# Substitutions in a minibinder against a DUF3786 protein

The target was a DUF3786 domain-containing protein from Desulfobacterales, possibly a single domain of it. Its binding site was a largely helical surface with both nonpolar and positively charged side chains.

Target sequence: MPIQEQVLILHYMMGGTSPVPASPGNWIAYREIPGASFYFGPFVKRAVNPLKKVFGRNVSGLVRAAEMLAGKAIEAGDAGFEFHLLPHAPMRLILWEGDEEFEPEANILFSESIADFFSPEDVAWYAGMLVYRLIALSV

Starting 68-residue binder: NEAIKAMAVDLTPEEREQIEAFLQRQGYSPEDADRAARLLDGDPDAVNSPRVKEALIDAAMYYFSYLN

Folding the sequences together gives this model.
Amino acid sequence: MPIQEQVLILHYMMGGTSPVPASPGNWIAYREIPGASFYFGPFVKRAVNPLKKVFGRNVSGLVRAAEMLAGKAIEAGDAGFEFHLLPHAPMRLILWEGDEEFEPEANILFSESIADFFSPEDVAWYAGMLVYRLIALSV
Amino acid sequence: NEAIKAMAVDLTPEEREQIEAFLQRQGYSPEDADRAARLLDGDPDAVNSPRVKEALIDAAMYYFSYLN
């Protein structure tokens, strides 16, 4: 697996001494992460675009993959899931299915504490890792 | 497979070559690298091997991260 995943895990371990919260608190968009504007392009390319491309007209496929990855369903979009791949840095993934008239839309949200562990560049990789794990479960 | 079909893009010859070289550096055989690159390029052949499926995911990640 890519060196980027190993670096991400190392940074998480170096950043975290906080207890796992009972609930994630506030959820923030990528743009709300301090310093994120420079890395927004890479975030979209690595995570948002592949998510929409693979699942944007196949919401049931996303649901199946998310359940296989132990995602917790949430009431949002046509499909929404919360993932605790790293306990102190949970993510939410929300998809609105597209059709002939409307493009699909997707959003990935992060706990407000994510900047305690990850730079914006790390977050873009972390989100990409989630999306590509879901894709791998679908192929 | 709906996910494989949805993943497909139009690769240039240069992108195809870069993807195959990347996959071989990752340890995939030339045959599996070729099969994975064809699948990403939209070739209708079915993926039957778990190894080729792994290569396809790595190829897509590489393409969307670095070439797209």
């Amino acid at each position: 697996m890519p060196i980027q995943e190993q670096v991400l895990i190392l940074h998480y371990m170096m950043g975290g001494t906080s207890p796992v919260p009972a609930s994630p608190g506030n959820w923030i968009a990528y743009r709300e992460i301090p310093g994120a504007s420079f890395y927004f392009g890479p975030f979209v390319k690595r995570a948002v675009n592949p998510l929409k491309k693979v699942f944007g007209r196949n919401v049931s496929g996303l649901v199946r993959a998310a359940e296989m990855l132990a995602g917790k369903a949430i009431e949002a979009g046509d499909a929404g899931f919360e993932f605790h791949l790293l306990p102190h840095a949970p993510m939410r993934l929300i998809l609105w299915e597209g059709d002939e008239e409307f493009e699909p839309e997707a959003n990935i949200l992060f706990s407000e504490s994510i900047a305690d562990f990850f730079s914006p560049e790390d977050v873009a990789w972390y989100a990409g890792m989630l999306v590509y794990r879901l894709i791998a479960l679908s192929v | 497979n709906e996910a494989i079909k949805a993943m497909a893009v139009d690769l240039t010859p240069e992108e195809r070559e870069q993807i195959e070289a990347f996959l071989q550096r990752q340890g995939y055989s030339p045959e599996d690298a070729d099969r994975a690159a064809r699948l990403l390029d939209g070739d209708p052949d079915a993926v039957n091997s778990p190894r080729v499926k792994e290569a396809l995911i790595d190829a897509a990640m590489y393409y969307f991260s670095y070439l797209n």

All structures and binding changes described here were computed, not measured. Every substitution was made in the binder, and each mutant was compared with the baseline, the best design up to that point.

## Isoleucine 57 to alanine

Ile57, in helix 4, rested against target Ile135, Ala136 and Val139. The prediction for alanine was reduced binding. No reliable complex emerged, perhaps because a methyl group covered too little of this nonpolar patch.

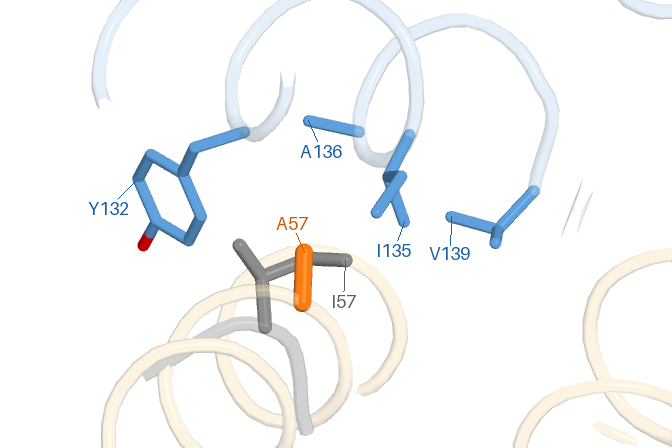
Isoleucine 57 to alanine, with the old side chain gray, the new one orange, and target residues including Ile135, Ala136 and Val139 blue. The close-ups each come from a single predicted structure, whose polar contacts are dashed; the text follows the consensus of the predictions, so the two can differ.

## Alanine 6 to valine

Ala6, in helix 1, touched target Val54 and hydrogen-bonded through its backbone to target Lys53. Against the target, valine made for a worse predicted binder. Its placement was uncertain; the branched side chain may have crowded this close approach.

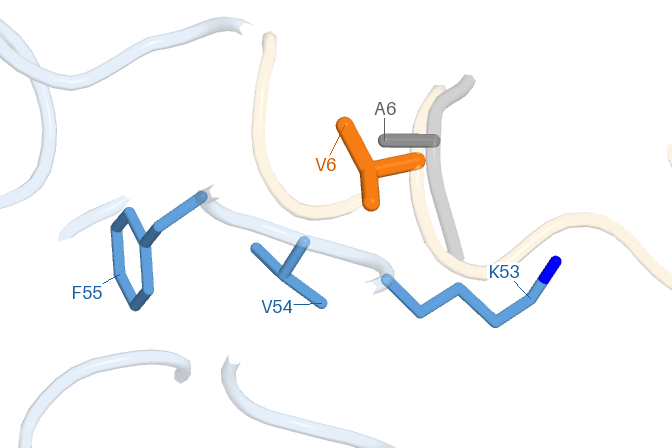
Alanine 6 to valine, overlaid on the earlier pose, near target Lys53 and Val54.

## Asparagine 1 to leucine

The terminal Asn1 only grazed target Ser138 and Val139. After the change to leucine, the binder was expected to bind more loosely. It had no dependable bound position, which such marginal contacts did not explain.

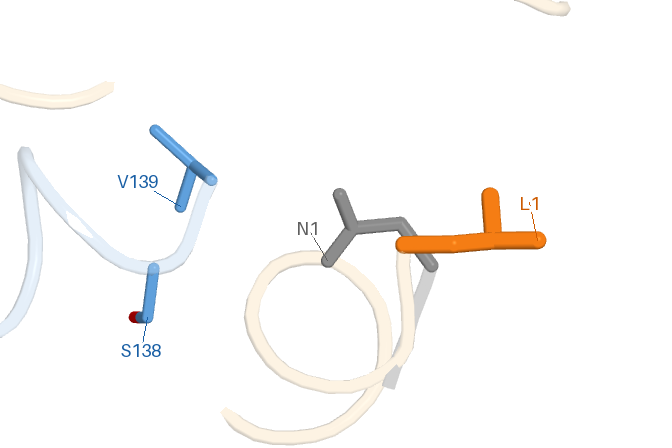
Asparagine 1 to leucine, near target Ser138 and Val139.

## Methionine 7 to leucine

Met7, in helix 1, brushed target Lys53, Val54, Ile135 and Val139. In the model, leucine appeared to leave the binder far better at binding, and this mutant became the baseline. Leu7 settled against target Val54, and binder Asn1 against target Val139. The branched, less flexible leucine probably fitted this nonpolar surface more snugly.

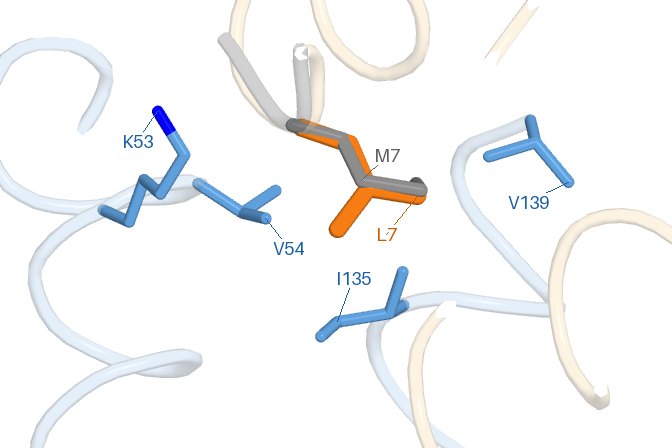
Methionine 7 to leucine, near target Val54, Ile135 and Val139.

## Serine 65 to phenylalanine

Ser65, in helix 4, scarcely reached target Arg46 and Trp125. With phenylalanine, the binder was predicted to bind far more weakly than the baseline. The ring lay against target Arg46, Trp125, Gly128 and Tyr132, but binder Ala60 lost its backbone hydrogen bond to target Tyr132, and binder Phe64 left target Pro50. The adjacent phenylalanines may have competed for room.

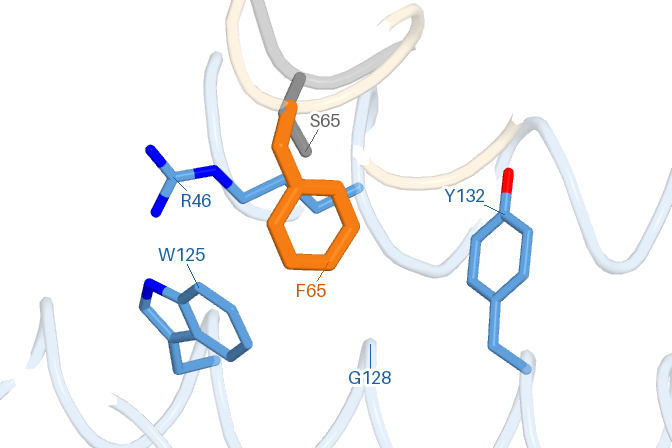
Serine 65 to phenylalanine, near target Arg46, Trp125 and Tyr132.

## Phenylalanine 64 to asparagine

Phe64, in helix 4, leaned on target Pro50 and Lys53. Were asparagine adopted, the model predicted, the target would be held more weakly. Asn64 hydrogen-bonded to target Tyr132 and binder Met61 gained target Trp125 and Met129, but the Ala60 bond disappeared. The gains apparently did not repay the loss of that bond and the ring.

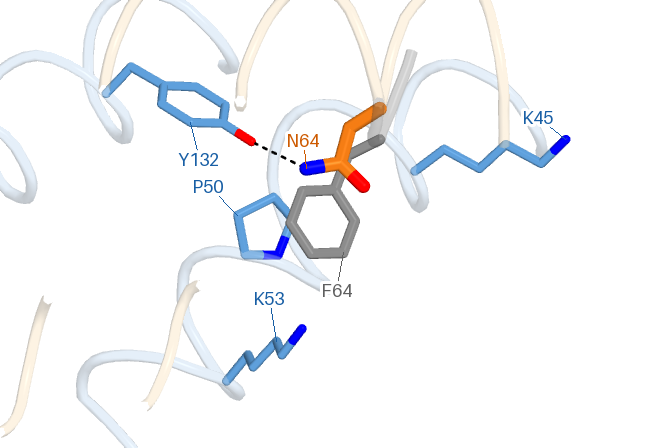
Phenylalanine 64 to asparagine, near target Pro50, Lys53 and Tyr132.

## Glutamine 26 to valine, phenylalanine 64 to asparagine, serine 65 to phenylalanine

Gln26, in helix 2, had no lasting target contact; Phe64 met target Pro50 and Lys53, and Ser65 skimmed target Arg46 and Trp125. The prediction for these substitutions together was enhanced binding, and all were carried forward.

Val26 remained unengaged. Asn64 lay against target Lys45 and hydrogen-bonded to its backbone and to target Tyr132. Phe65 covered target Arg46, Trp125, Gly128 and Tyr132, its backbone bonding to that arginine. Binder Met61 gained target Trp125, while the Ala60 bond was lost. The substitutions at 64 and 65 had each scored worse alone, so the smaller asparagine may have made room for the new ring, although a contribution from Val26 could not be excluded.

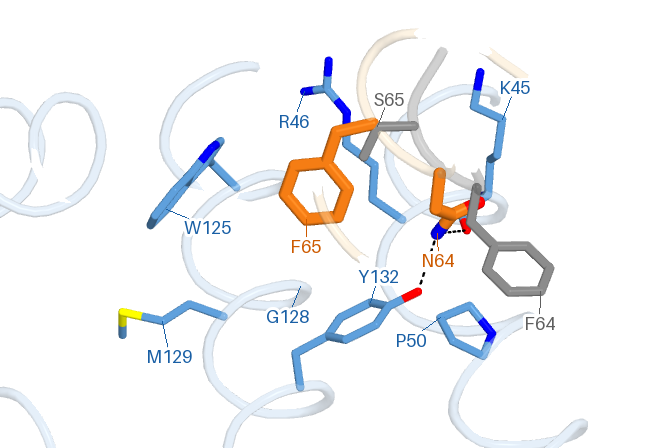
Phenylalanine 64 to asparagine and serine 65 to phenylalanine, near target Lys45, Arg46, Trp125 and Tyr132.

## Asparagine 1 to threonine, alanine 8 to asparagine, asparagine 64 to leucine, asparagine 68 to tyrosine

Among the binder's loop residues, Asn1 touched target Val139, while the Ala8 and Asn68 backbones bonded to target Lys53 and Lys45, respectively. Asn64 bonded to target Lys45 and Tyr132. The substitutions made for a far worse predicted binder, with no settled placement. Leucine's inability to form side-chain hydrogen bonds was one possible cause.

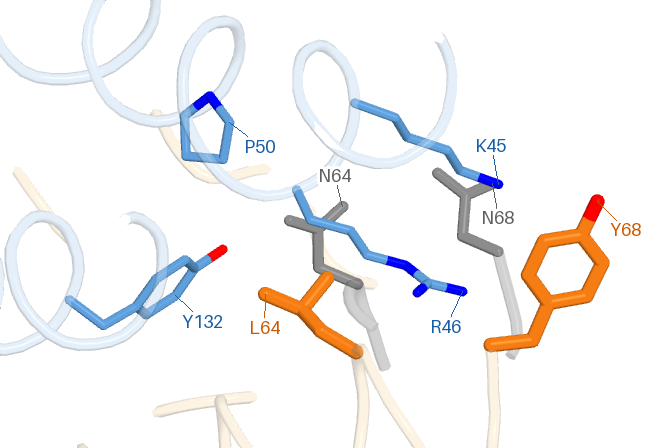
Asparagine 64 to leucine and asparagine 68 to tyrosine, near target Lys45 and Tyr132.

## Leucine 7 to methionine

Leu7 now contacted target Val54 and Ile135. After the return to methionine, the binder was expected to bind far more loosely. Met7 retained only the Ile135 contact, again suggesting that leucine's shape suited this surface.

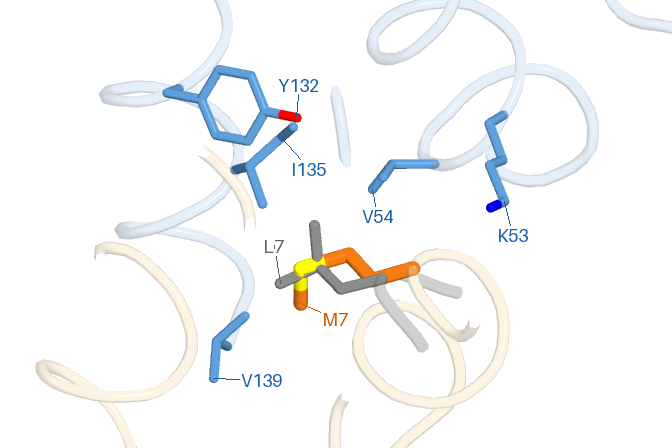
Leucine 7 to methionine, near target Val54 and Ile135.

## Asparagine 64 to leucine, phenylalanine 65 to asparagine, tyrosine 66 to lysine

In helix 4, Asn64 bonded to target Lys45 and Tyr132, Phe65 covered the patch around target Trp125, and Tyr66 touched target Met1. In the model, replacing them appeared to leave the binder far worse at binding. No convincing complex formed, plausibly because hydrogen bonds and aromatic packing were removed together.

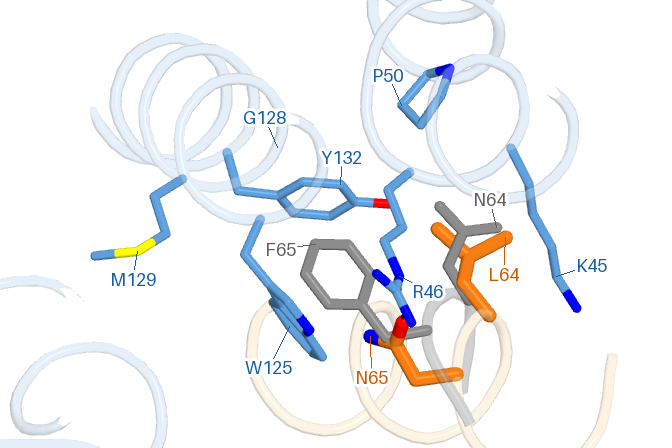
Asparagine 64 to leucine and phenylalanine 65 to asparagine, near target Lys45, Trp125 and Tyr132.

## Phenylalanine 65 to valine

Phe65 spanned target Arg46, Trp125, Gly128 and Tyr132. The valine mutant was predicted to bind far more weakly than the baseline and could not be placed reliably. Valine was probably too short to fill the space over the target's glycine.

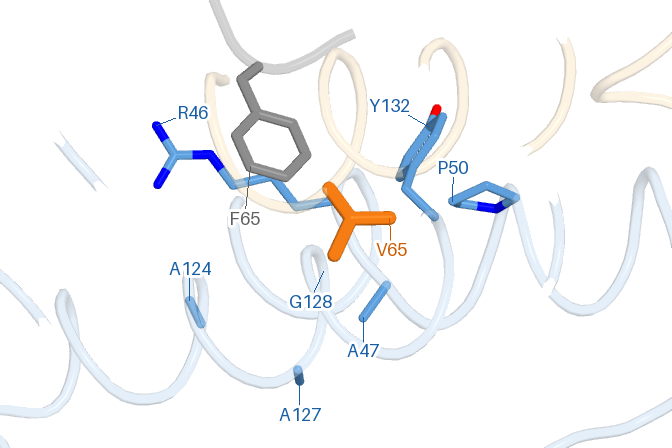
Phenylalanine 65 to valine, overlaid on the earlier pose, near target Arg46, Gly128 and Tyr132.

## Alanine 3 to phenylalanine, aspartate 58 to serine, alanine 60 to serine, phenylalanine 65 to proline

Ala3, in helix 1, met target Ser138 and Val139. In helix 4, Asp58 grazed target Met1, Ala60 grazed target Tyr132, and Phe65 covered the target's Trp125 patch. Were these substitutions adopted, the predicted hold on the target would be far weaker. The bound arrangement was unresolved. Proline removed the ring and may have distorted the helix, but its effect was not isolated.

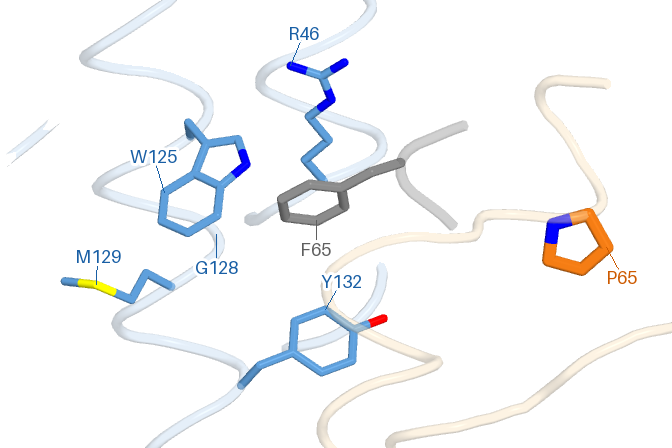
Phenylalanine 65 to proline, overlaid on the earlier pose, near target Arg46, Trp125 and Tyr132.

## Leucine 7 to methionine, phenylalanine 22 to tyrosine, isoleucine 57 to alanine

Leu7 touched target Val54 and Ile135; Phe22, in helix 2, target Met1; and Ile57, target Ile135, Ala136 and Val139. The prediction was greatly reduced binding, without a trustworthy complex. The substitutions at 7 and 57 had each been unfavorable alone, so the part played by Tyr22 remained unknown.

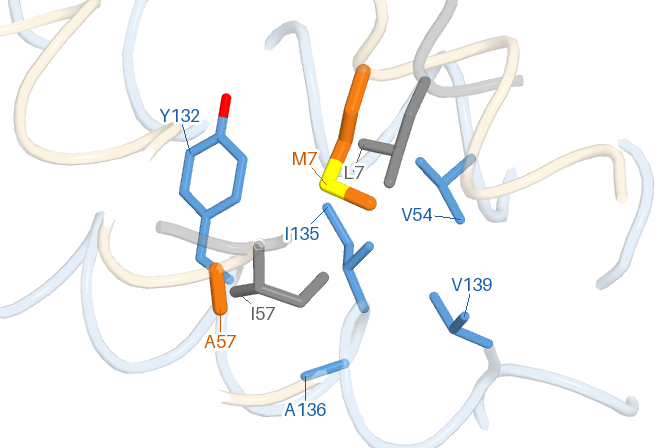
Leucine 7 to methionine and isoleucine 57 to alanine, near target Val54, Ile135 and Val139.

## Alanine 3 to isoleucine, valine 26 to glutamine, isoleucine 57 to threonine, asparagine 68 to threonine

Ala3 met target Ser138 and Val139, Val26 had no regular partner, Ile57 covered target Ile135, Ala136 and Val139, and the Asn68 backbone bonded to target Lys45. The substitutions made for a better predicted binder, which became the baseline.

Ile3 reached target Val54 and Ser138, Gln26 met target Pro2, and Thr57 kept isoleucine's contacts, perhaps because it branches similarly. Thr68 only brushed target Lys45. Binder Tyr66 gained a hydrogen bond to target Trp125, while binder Ala8 lost its bond to target Lys53. Broader packing may have outweighed the losses, but no single substitution could be credited.

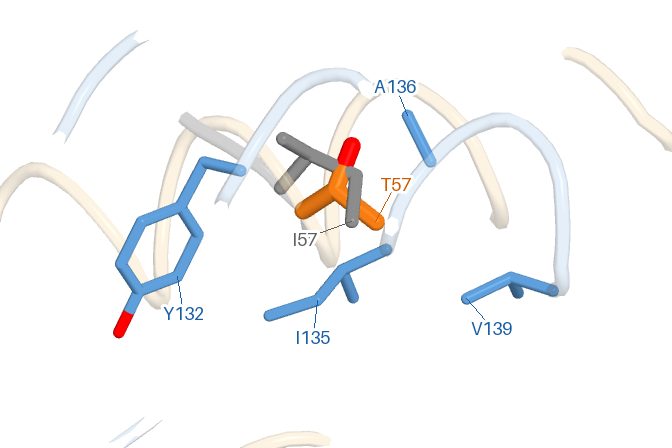
Isoleucine 57 to threonine, near target Ile135, Ala136 and Val139.

## Isoleucine 4 to leucine, lysine 53 to tyrosine, methionine 61 to phenylalanine, threonine 68 to asparagine

Binder Ile4 (helix 1) and Lys53 (helix 4) touched target Val139. Met61, also in helix 4, nestled among target Met1, Trp125, Met129 and Tyr132, and Thr68 grazed target Lys45. After these substitutions, the binder was expected to bind far more loosely. Its position was uncertain; among other possibilities, a rigid ring may not have fitted where methionine had.

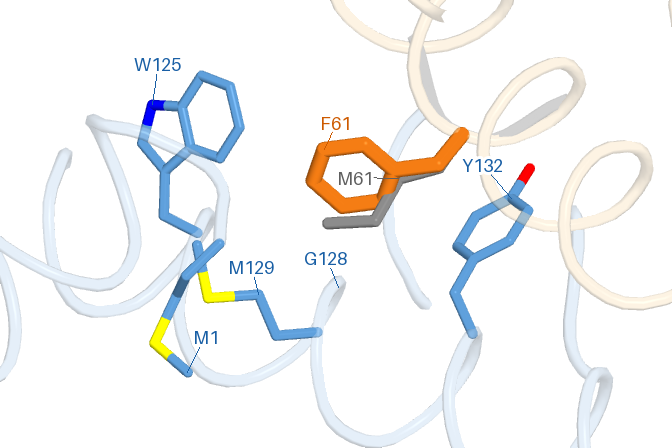
Methionine 61 to phenylalanine, near target Met1, Trp125, Met129 and Tyr132.

## Glutamine 26 to methionine, aspartate 58 to asparagine, methionine 61 to histidine

Gln26 contacted target Pro2, Asp58 skimmed target Met1, and Met61 sat among the target's methionines and aromatic rings. In the model, the substitutions appeared to leave the binder far worse at binding, with no clear docking position. Polar histidine may have suited that nonpolar cluster poorly, though it was not tested alone.

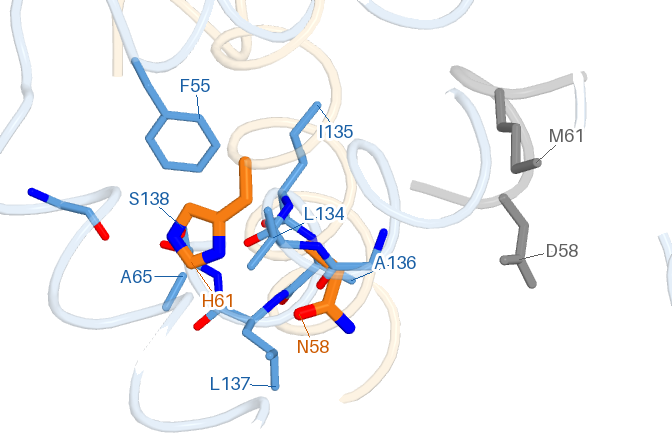
Methionine 61 to histidine and aspartate 58 to asparagine, overlaid on the earlier pose, with target Arg133, Leu134 and Ile135.

## Glutamine 26 to histidine, methionine 61 to glutamine, asparagine 64 to serine, tyrosine 66 to leucine

Gln26 touched target Pro2, and Met61 the cluster around target Met129. Asn64 bonded to target Lys45 and Tyr132, and Tyr66 to target Trp125. This mutant was predicted to bind far more weakly than the baseline. No reliable interface emerged, possibly because nonpolar packing and hydrogen bonding suffered together.

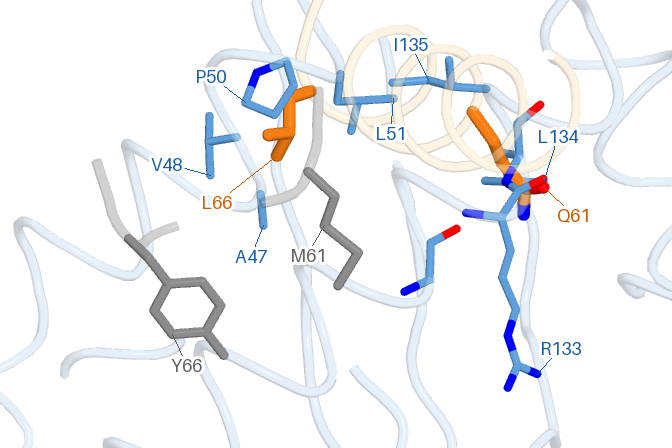
Methionine 61 to glutamine and tyrosine 66 to leucine, overlaid on the earlier pose, with target Pro50, Leu130 and Ile135.

## The resulting design

The best design overall combined alanine 3 to isoleucine, methionine 7 to leucine, isoleucine 57 to threonine, phenylalanine 64 to asparagine, serine 65 to phenylalanine and asparagine 68 to threonine. Its interface was modelled with confidence, and its predicted binding was far better than the starting binder's.

Final sequence: NEIIKALAVDLTPEEREQIEAFLQRQGYSPEDADRAARLLDGDPDAVNSPRVKEALTDAAMYYNFYLT

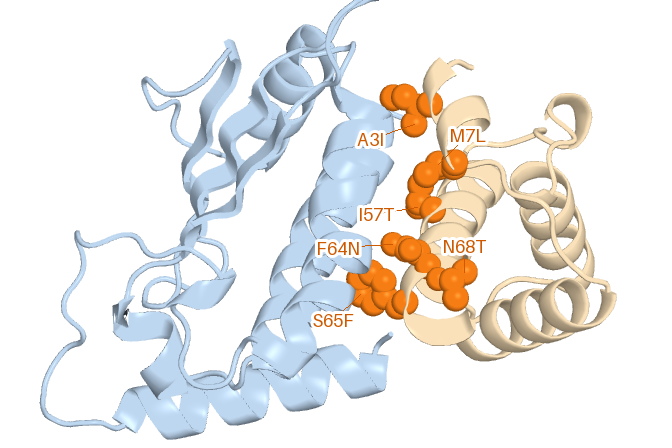
The whole final complex, with the target pale blue, the binder pale orange, and side chains that differ from the start as orange spheres.

## What the target wanted from a binder

The predictions favored an interface carried by binder helices 1 and 4. In helix 1, they favored a small Ala6 and leucine at 7, alongside nonpolar Ile3 and Ile4, over target Val54, Ile135 and Val139. In helix 4, they favored branched isoleucine or threonine at 57, flexible Met61 beside target Met129, and hydrogen-bonding Asn64 paired with aromatic Phe65 around target Tyr132. Binder Phe22, Gln26 and Tyr66 supplied supporting contacts.

They disfavored leucine at binder position 1, valine at 6, methionine at 7, alanine at 57, valine at 65, and introducing either Asn64 or Phe65 alone. Replacing Met61 or Tyr66 also looked risky, although that evidence came only from combined substitutions.